Q: The target is a helix-turn-helix DNA-binding domain protein from Ruthgordonvirinae: MIETATLRIDYDEVRKAMKRNGIRSVQTLADDWIGVSLSTLNRQLCGREAPTHAVIAGLVSRLGIRYDRLLVLHDDAVPPASSKKTRTVAA

The starting nanobody, numbered sequentially, is: QVQLVESGGGLVQPRGSLRLSCAASGFTSSIFLVSWYRQAPGKEREMVSTIYISGGFTNYSDSVKGRFTISRDNAKNTVYLHMNSLKPEDTAVYYCNAETRSSEPWGQGTQVTVSS

Co-folded model of the target and the binder:
């Protein structure tokens, strides 16, 4: 499953860049800095959706975040936890 | 799995106040943000307010800015919506919703009725 690796956004790096740029809300980031809907940005920031070129480009070019700090390559084909209770402890 | 349970709804007079609670249980460390939505009869569900767990950023819809406050009690895994200066237009079923890495659970809803 190595070919199923996914890119994710490091939200901590985004938060730091928001502070450096005086961006006080994720709504402002979505609307004024990137140009995507808030719901789209939220899904990508939390890792439920793969980051799109538009969001990556906005974060790198407009907020000045380096690619190698922004993106985490997650080579994790973690099987979904079964319905067994043990998966609720996996945190 | 994350479960959400709303409480605190009820009947309130105009210009009154009410505090809603969204208690989270299960794998709560996975929660990225919590939102309140509302749905009045015959209308679409609309976002009311959001709080991001890390960093504490918040958002509000224009219709509630200055009247509602979203907050979080870290010790209780609970998110609150404090509603002030209530209007009949605020009458709706209020739902909490969470964004996690793997799911987007919803609560069952709590009714808020502002008498006219």

A: All structures and binding outcomes here are computed predictions, not measurements.

Q: The first variant is Y52→R/F57→L in the binder's CDR2. Y52 contacts target V26 and hydrogen-bonds to N42, while F57 covers target R15, M18, R24 and V26. What happens?

A: It ranks far lower than the start, with no reliable binding pose. Losing aromatic packing may explain this, but neither swap can be blamed alone.

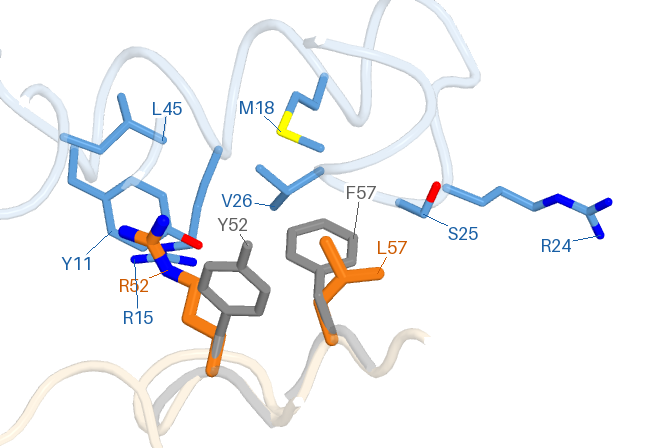
Y52→R/F57→L is overlaid on the earlier pose near target R15, M18 and V26, with old side chains gray, new ones orange and target residues blue. Only one of the repeated predictions is pictured each time, with dashes for its possible hydrogen bonds; only those that persist from model to model count as bonds in the text.

Q: What about Y52→F/R101→E? Y52 hydrogen-bonds to target N42, and CDR3's R101 lies against the similarly charged target R8.

A: This is expected to hurt greatly, and the pose becomes uncertain. Glutamate should suit target R8, so perhaps losing tyrosine's hydroxyl or arginine's packing outweighs any relief from repulsion.

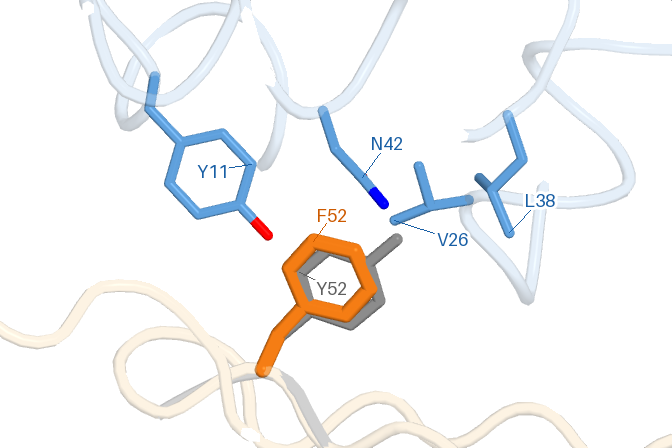
Y52→F is overlaid on the earlier pose beside target Y11, V26 and N42.

Q: And E99→T/S102→Q in CDR3? E99 contacts target C46 and forms a salt bridge with R48, which S102 hydrogen-bonds through its backbone.

A: It ranks higher and becomes the baseline. T99 only grazes target C46 and R48, Q102 keeps the backbone bond, and binder R101 gains contact with target G47. The salt bridge appears dispensable, possibly because the loop settles better.

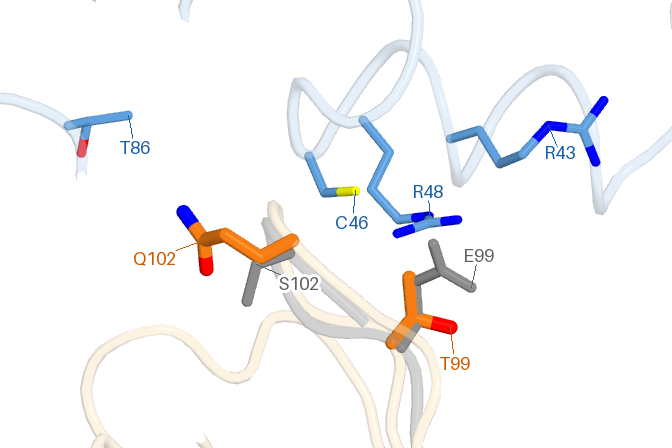
E99→T/S102→Q is shown with target R43, C46 and R48.

Q: Next is F32→W/T100→Q. CDR1's F32 nestles against target Y11, L45 and C46, while T100 brushes target C46 and R48.

A: The modelled interaction gets much weaker, with no dependable pose. Tryptophan may be too bulky for that hydrophobic patch, though the glutamine could contribute.

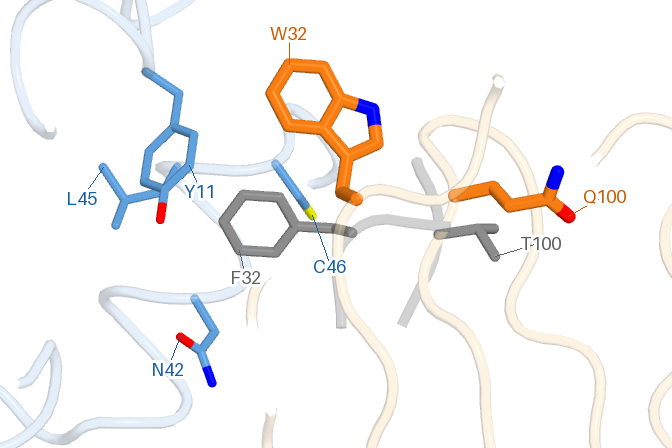
F32→W/T100→Q is shown with target Y11, L45 and C46.

Q: How does F27→E/S54→Q fare? CDR1's F27 has no lasting target contact, and CDR2's S54 touches target Y11 and hydrogen-bonds to R15.

A: The pair is expected to enhance affinity, and both swaps carry forward. E27 makes no steady contact either, and Q54 still meets target Y11 but loses the hydrogen bond. These contacts don't explain the gain.

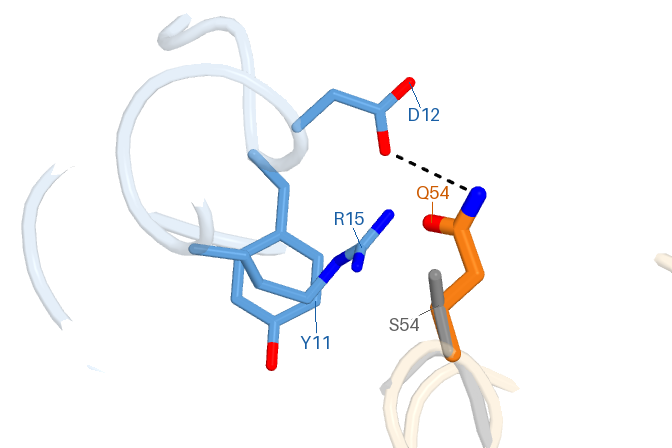
S54→Q is shown with target Y11, D12 and R15.

Q: What of F57→L/T99→I? F57 spans target R15, M18, R24 and V26, while T99 skims target C46 and R48.

A: It ranks far higher and is the new baseline. L57 rests on just target R15 and M18, and I99 lightly touches target N42, C46 and R48. Binder E104 gains packing and a salt bridge with target R43. Binder R101 trades a hydrogen bond to target C46's backbone for one between its own backbone and target R48. A better-seated CDR3 may be responsible, but the swaps' effects can't be separated.

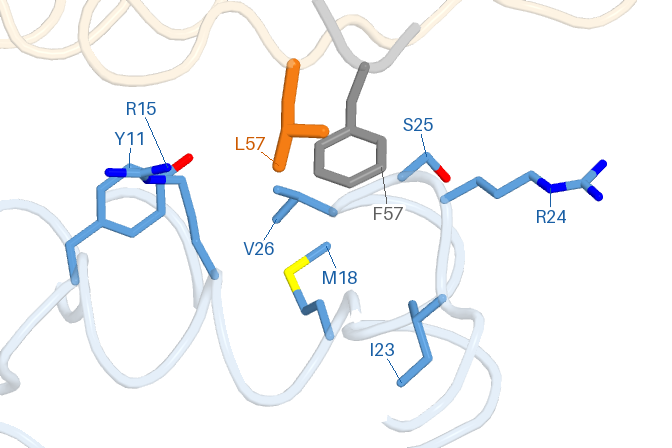
F57→L is shown with target R15, M18, R24 and V26.

Q: Then Q54→R/S103→W? Q54 leans on target Y11, and S103 scarcely reaches target R48.

A: Predicted affinity is about unchanged, so the baseline stays. R54 keeps the contact with target Y11 and forms a salt bridge with D12, but repulsion from nearby target R15 may cancel the benefit. W103 remains peripheral.

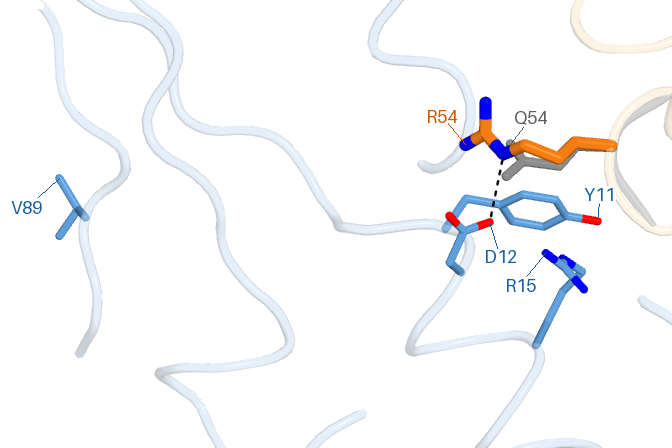
Q54→R is shown with target Y11, D12 and R15.

Q: What happens with Y52→S/E104→Y? Y52 now contacts target Y11, V26 and N42, and E104 forms salt bridges with target R43 and R48.

A: It is expected to reduce affinity sharply, and no clear pose emerges. Serine cannot fill a ring's space and tyrosine lacks glutamate's charge, so either loss could matter.

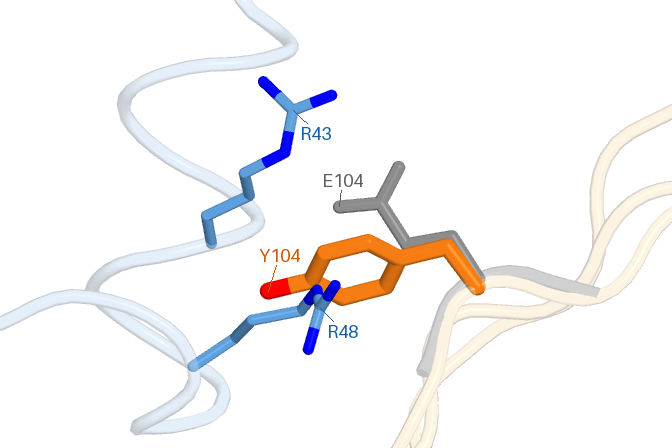
E104→Y is overlaid on the earlier pose beside target R43 and R48.

Q: And F32→I/S103→N? F32 sits against target Y11, L45 and C46, with S103 at the fringe of target R48.

A: This ranks far lower, without a trustworthy pose. Alongside the tryptophan variant, it suggests that the patch prefers phenylalanine's size and flat shape, although each variant includes another swap.

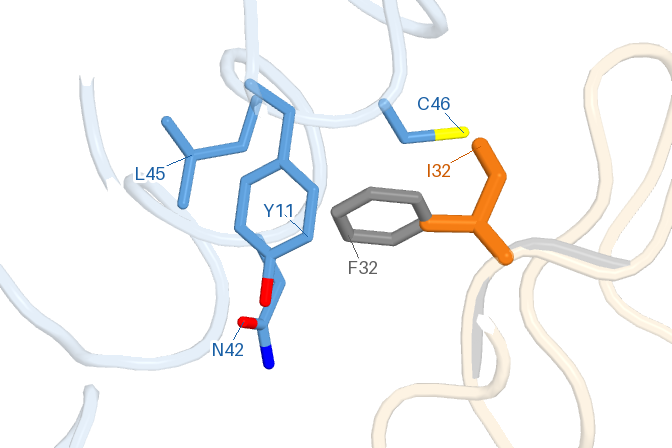
F32→I is overlaid on the earlier pose near target Y11, L45 and C46.

Q: How about L33→I/I99→M? CDR1's L33 contacts target N42, and I99 brushes target N42, C46 and R48.

A: The modelled interaction gets weaker. I33 still meets target N42, and M99 presses against target N42, R43, C46 and R48, but binder E104 loses its packing and salt bridge with R43. Methionine may gain its contacts at the expense of a more useful charge pair.

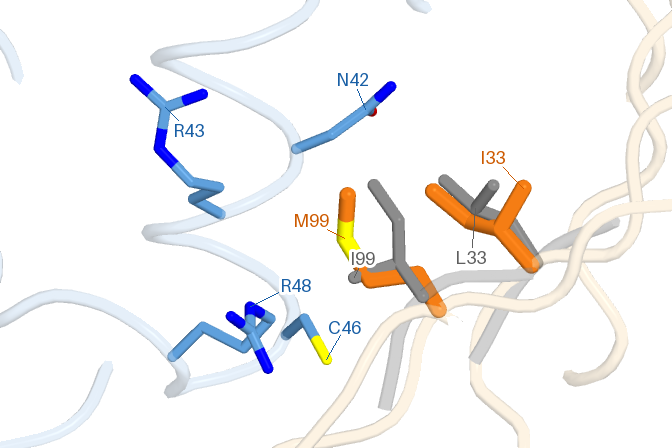
L33→I/I99→M is shown with target N42, R43, C46 and R48.

Q: Next comes L33→E/L57→V. L33 lies against target N42, and L57 against target R15 and M18.

A: That is expected to hurt badly, leaving the binder's placement uncertain. Burying a charge at position 33 could be costly, and valine may be too short to replace leucine.

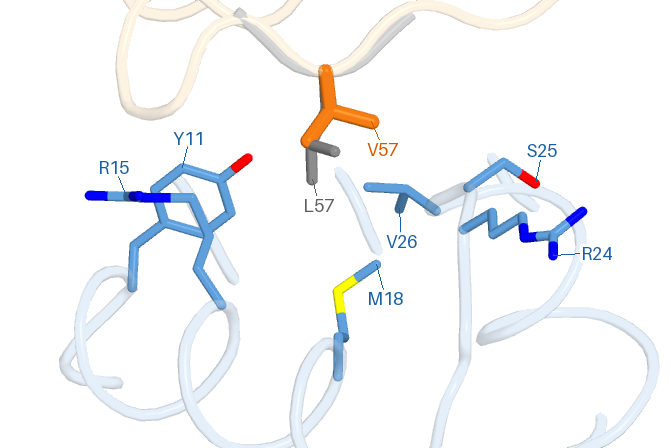
L57→V is overlaid on the earlier pose near target R15 and M18.

Q: What about L57→F/T100→D? L57 contacts target R15 and M18, and T100 grazes target C46 and R48.

A: It ranks lower. F57 regains target R24 and V26, D100 stays marginal, and binder R101 loses its backbone bond to target R48. Broader packing seems to be no guarantee of improvement, though the aspartate might be what disturbs CDR3.

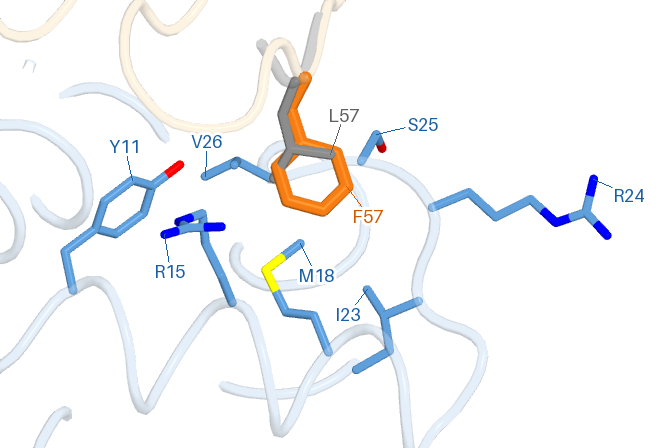
L57→F is shown with target R15, M18, R24 and V26.

Q: And Y52→T/T58→D? Y52 sits among target Y11, V26 and N42, while T58 just reaches target S25.

A: The modelled interaction gets far weaker, with no reliable pose. Threonine has a hydroxyl but probably lacks the reach to mimic tyrosine, and the aspartate's role is unresolved.

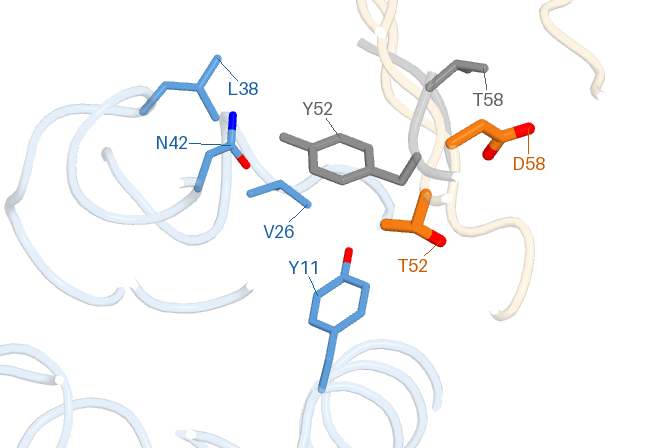
Y52→T/T58→D is shown with target Y11, V26 and N42.

Q: How does S29→Y/Y52→V do? CDR1's S29 has no consistent target contact, while Y52 touches target Y11 and V26 and hydrogen-bonds to N42.

A: It is expected to reduce affinity greatly, and the pose is unclear. Valine offers neither ring nor hydroxyl. Every replacement of Y52 so far accompanies a large drop, suggesting both features matter, though none is tested alone.

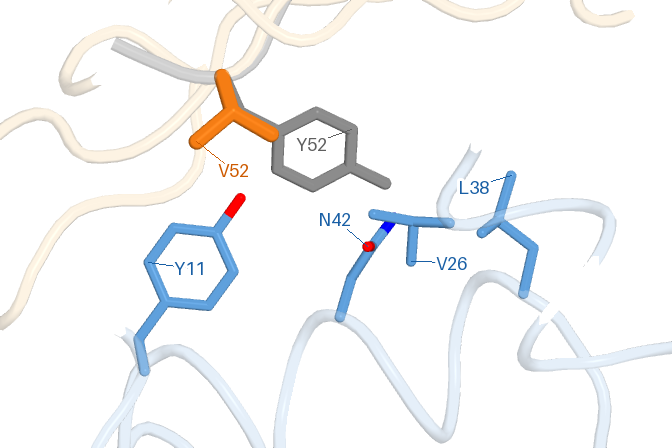
Y52→V is overlaid on the earlier pose beside target Y11, V26 and N42.

Q: What of S29→D/L33→D? S29 has no steady partner, and L33 rests on target N42.

A: It ranks far lower, with no convincing placement. As with glutamate, an acid at position 33 probably pays for shedding water while giving up leucine's packing.

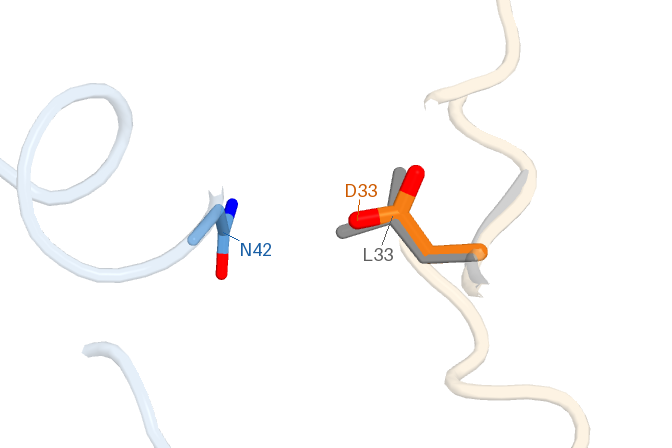
L33→D is overlaid on the earlier pose beside target N42.

Q: And T58→K/S103→Q? T58 skims target S25, and S103 skims target R48.

A: It ranks about level, so the baseline stays. Both new residues make the same glancing contacts, probably leaving their side chains mostly in water.

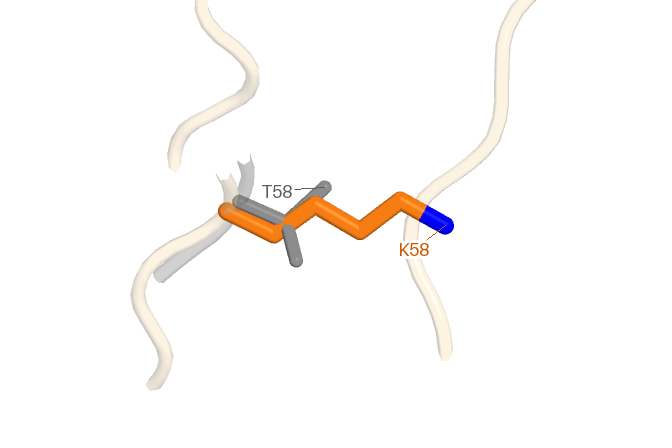
T58→K is shown with no target residue close enough to draw.

Q: Which design is best overall?

A: The one carrying F27→E/S54→Q/F57→L/E99→I/S102→Q, which ranks far higher than the start and has a confidently predicted interface: QVQLVESGGGLVQPRGSLRLSCAASGETSSIFLVSWYRQAPGKEREMVSTIYIQGGLTNYSDSVKGRFTISRDNAKNTVYLHMNSLKPEDTAVYYCNAITRQSEPWGQGTQVTVSS

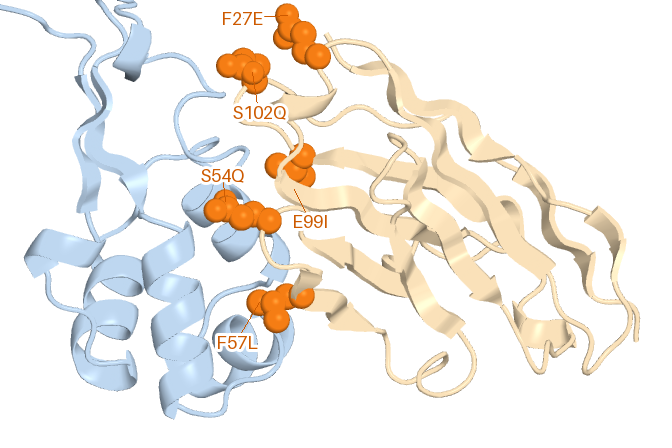
The final complex shows the target in pale blue and the binder in pale orange, with changed side chains as orange spheres.

Q: What does this target want from a binder?

A: With the caution that swaps come in pairs, the predictions favor an aromatic core: F32 against target Y11, L45 and C46, and Y52 against target Y11 and V26 with a hydrogen bond to N42. Leucines suit position 33, beside target N42, and position 57, beside target R15 and M18. Binder Q54 adds contact with target Y11, and the unvaried N59 hydrogen-bonds to the backbone of target V26 and Q27.

In CDR3, they favor an acidic E104 pairing with target R43 and R48, backbone bonds from binder R101 and Q102 to target R48, and a lightly contacting isoleucine at 99. Positions 58 and 103 accept some swaps without predicted gain. They disfavor replacing either core aromatic, putting an acid at 33, or adding packing at the cost of CDR3's bonds to the target's arginines.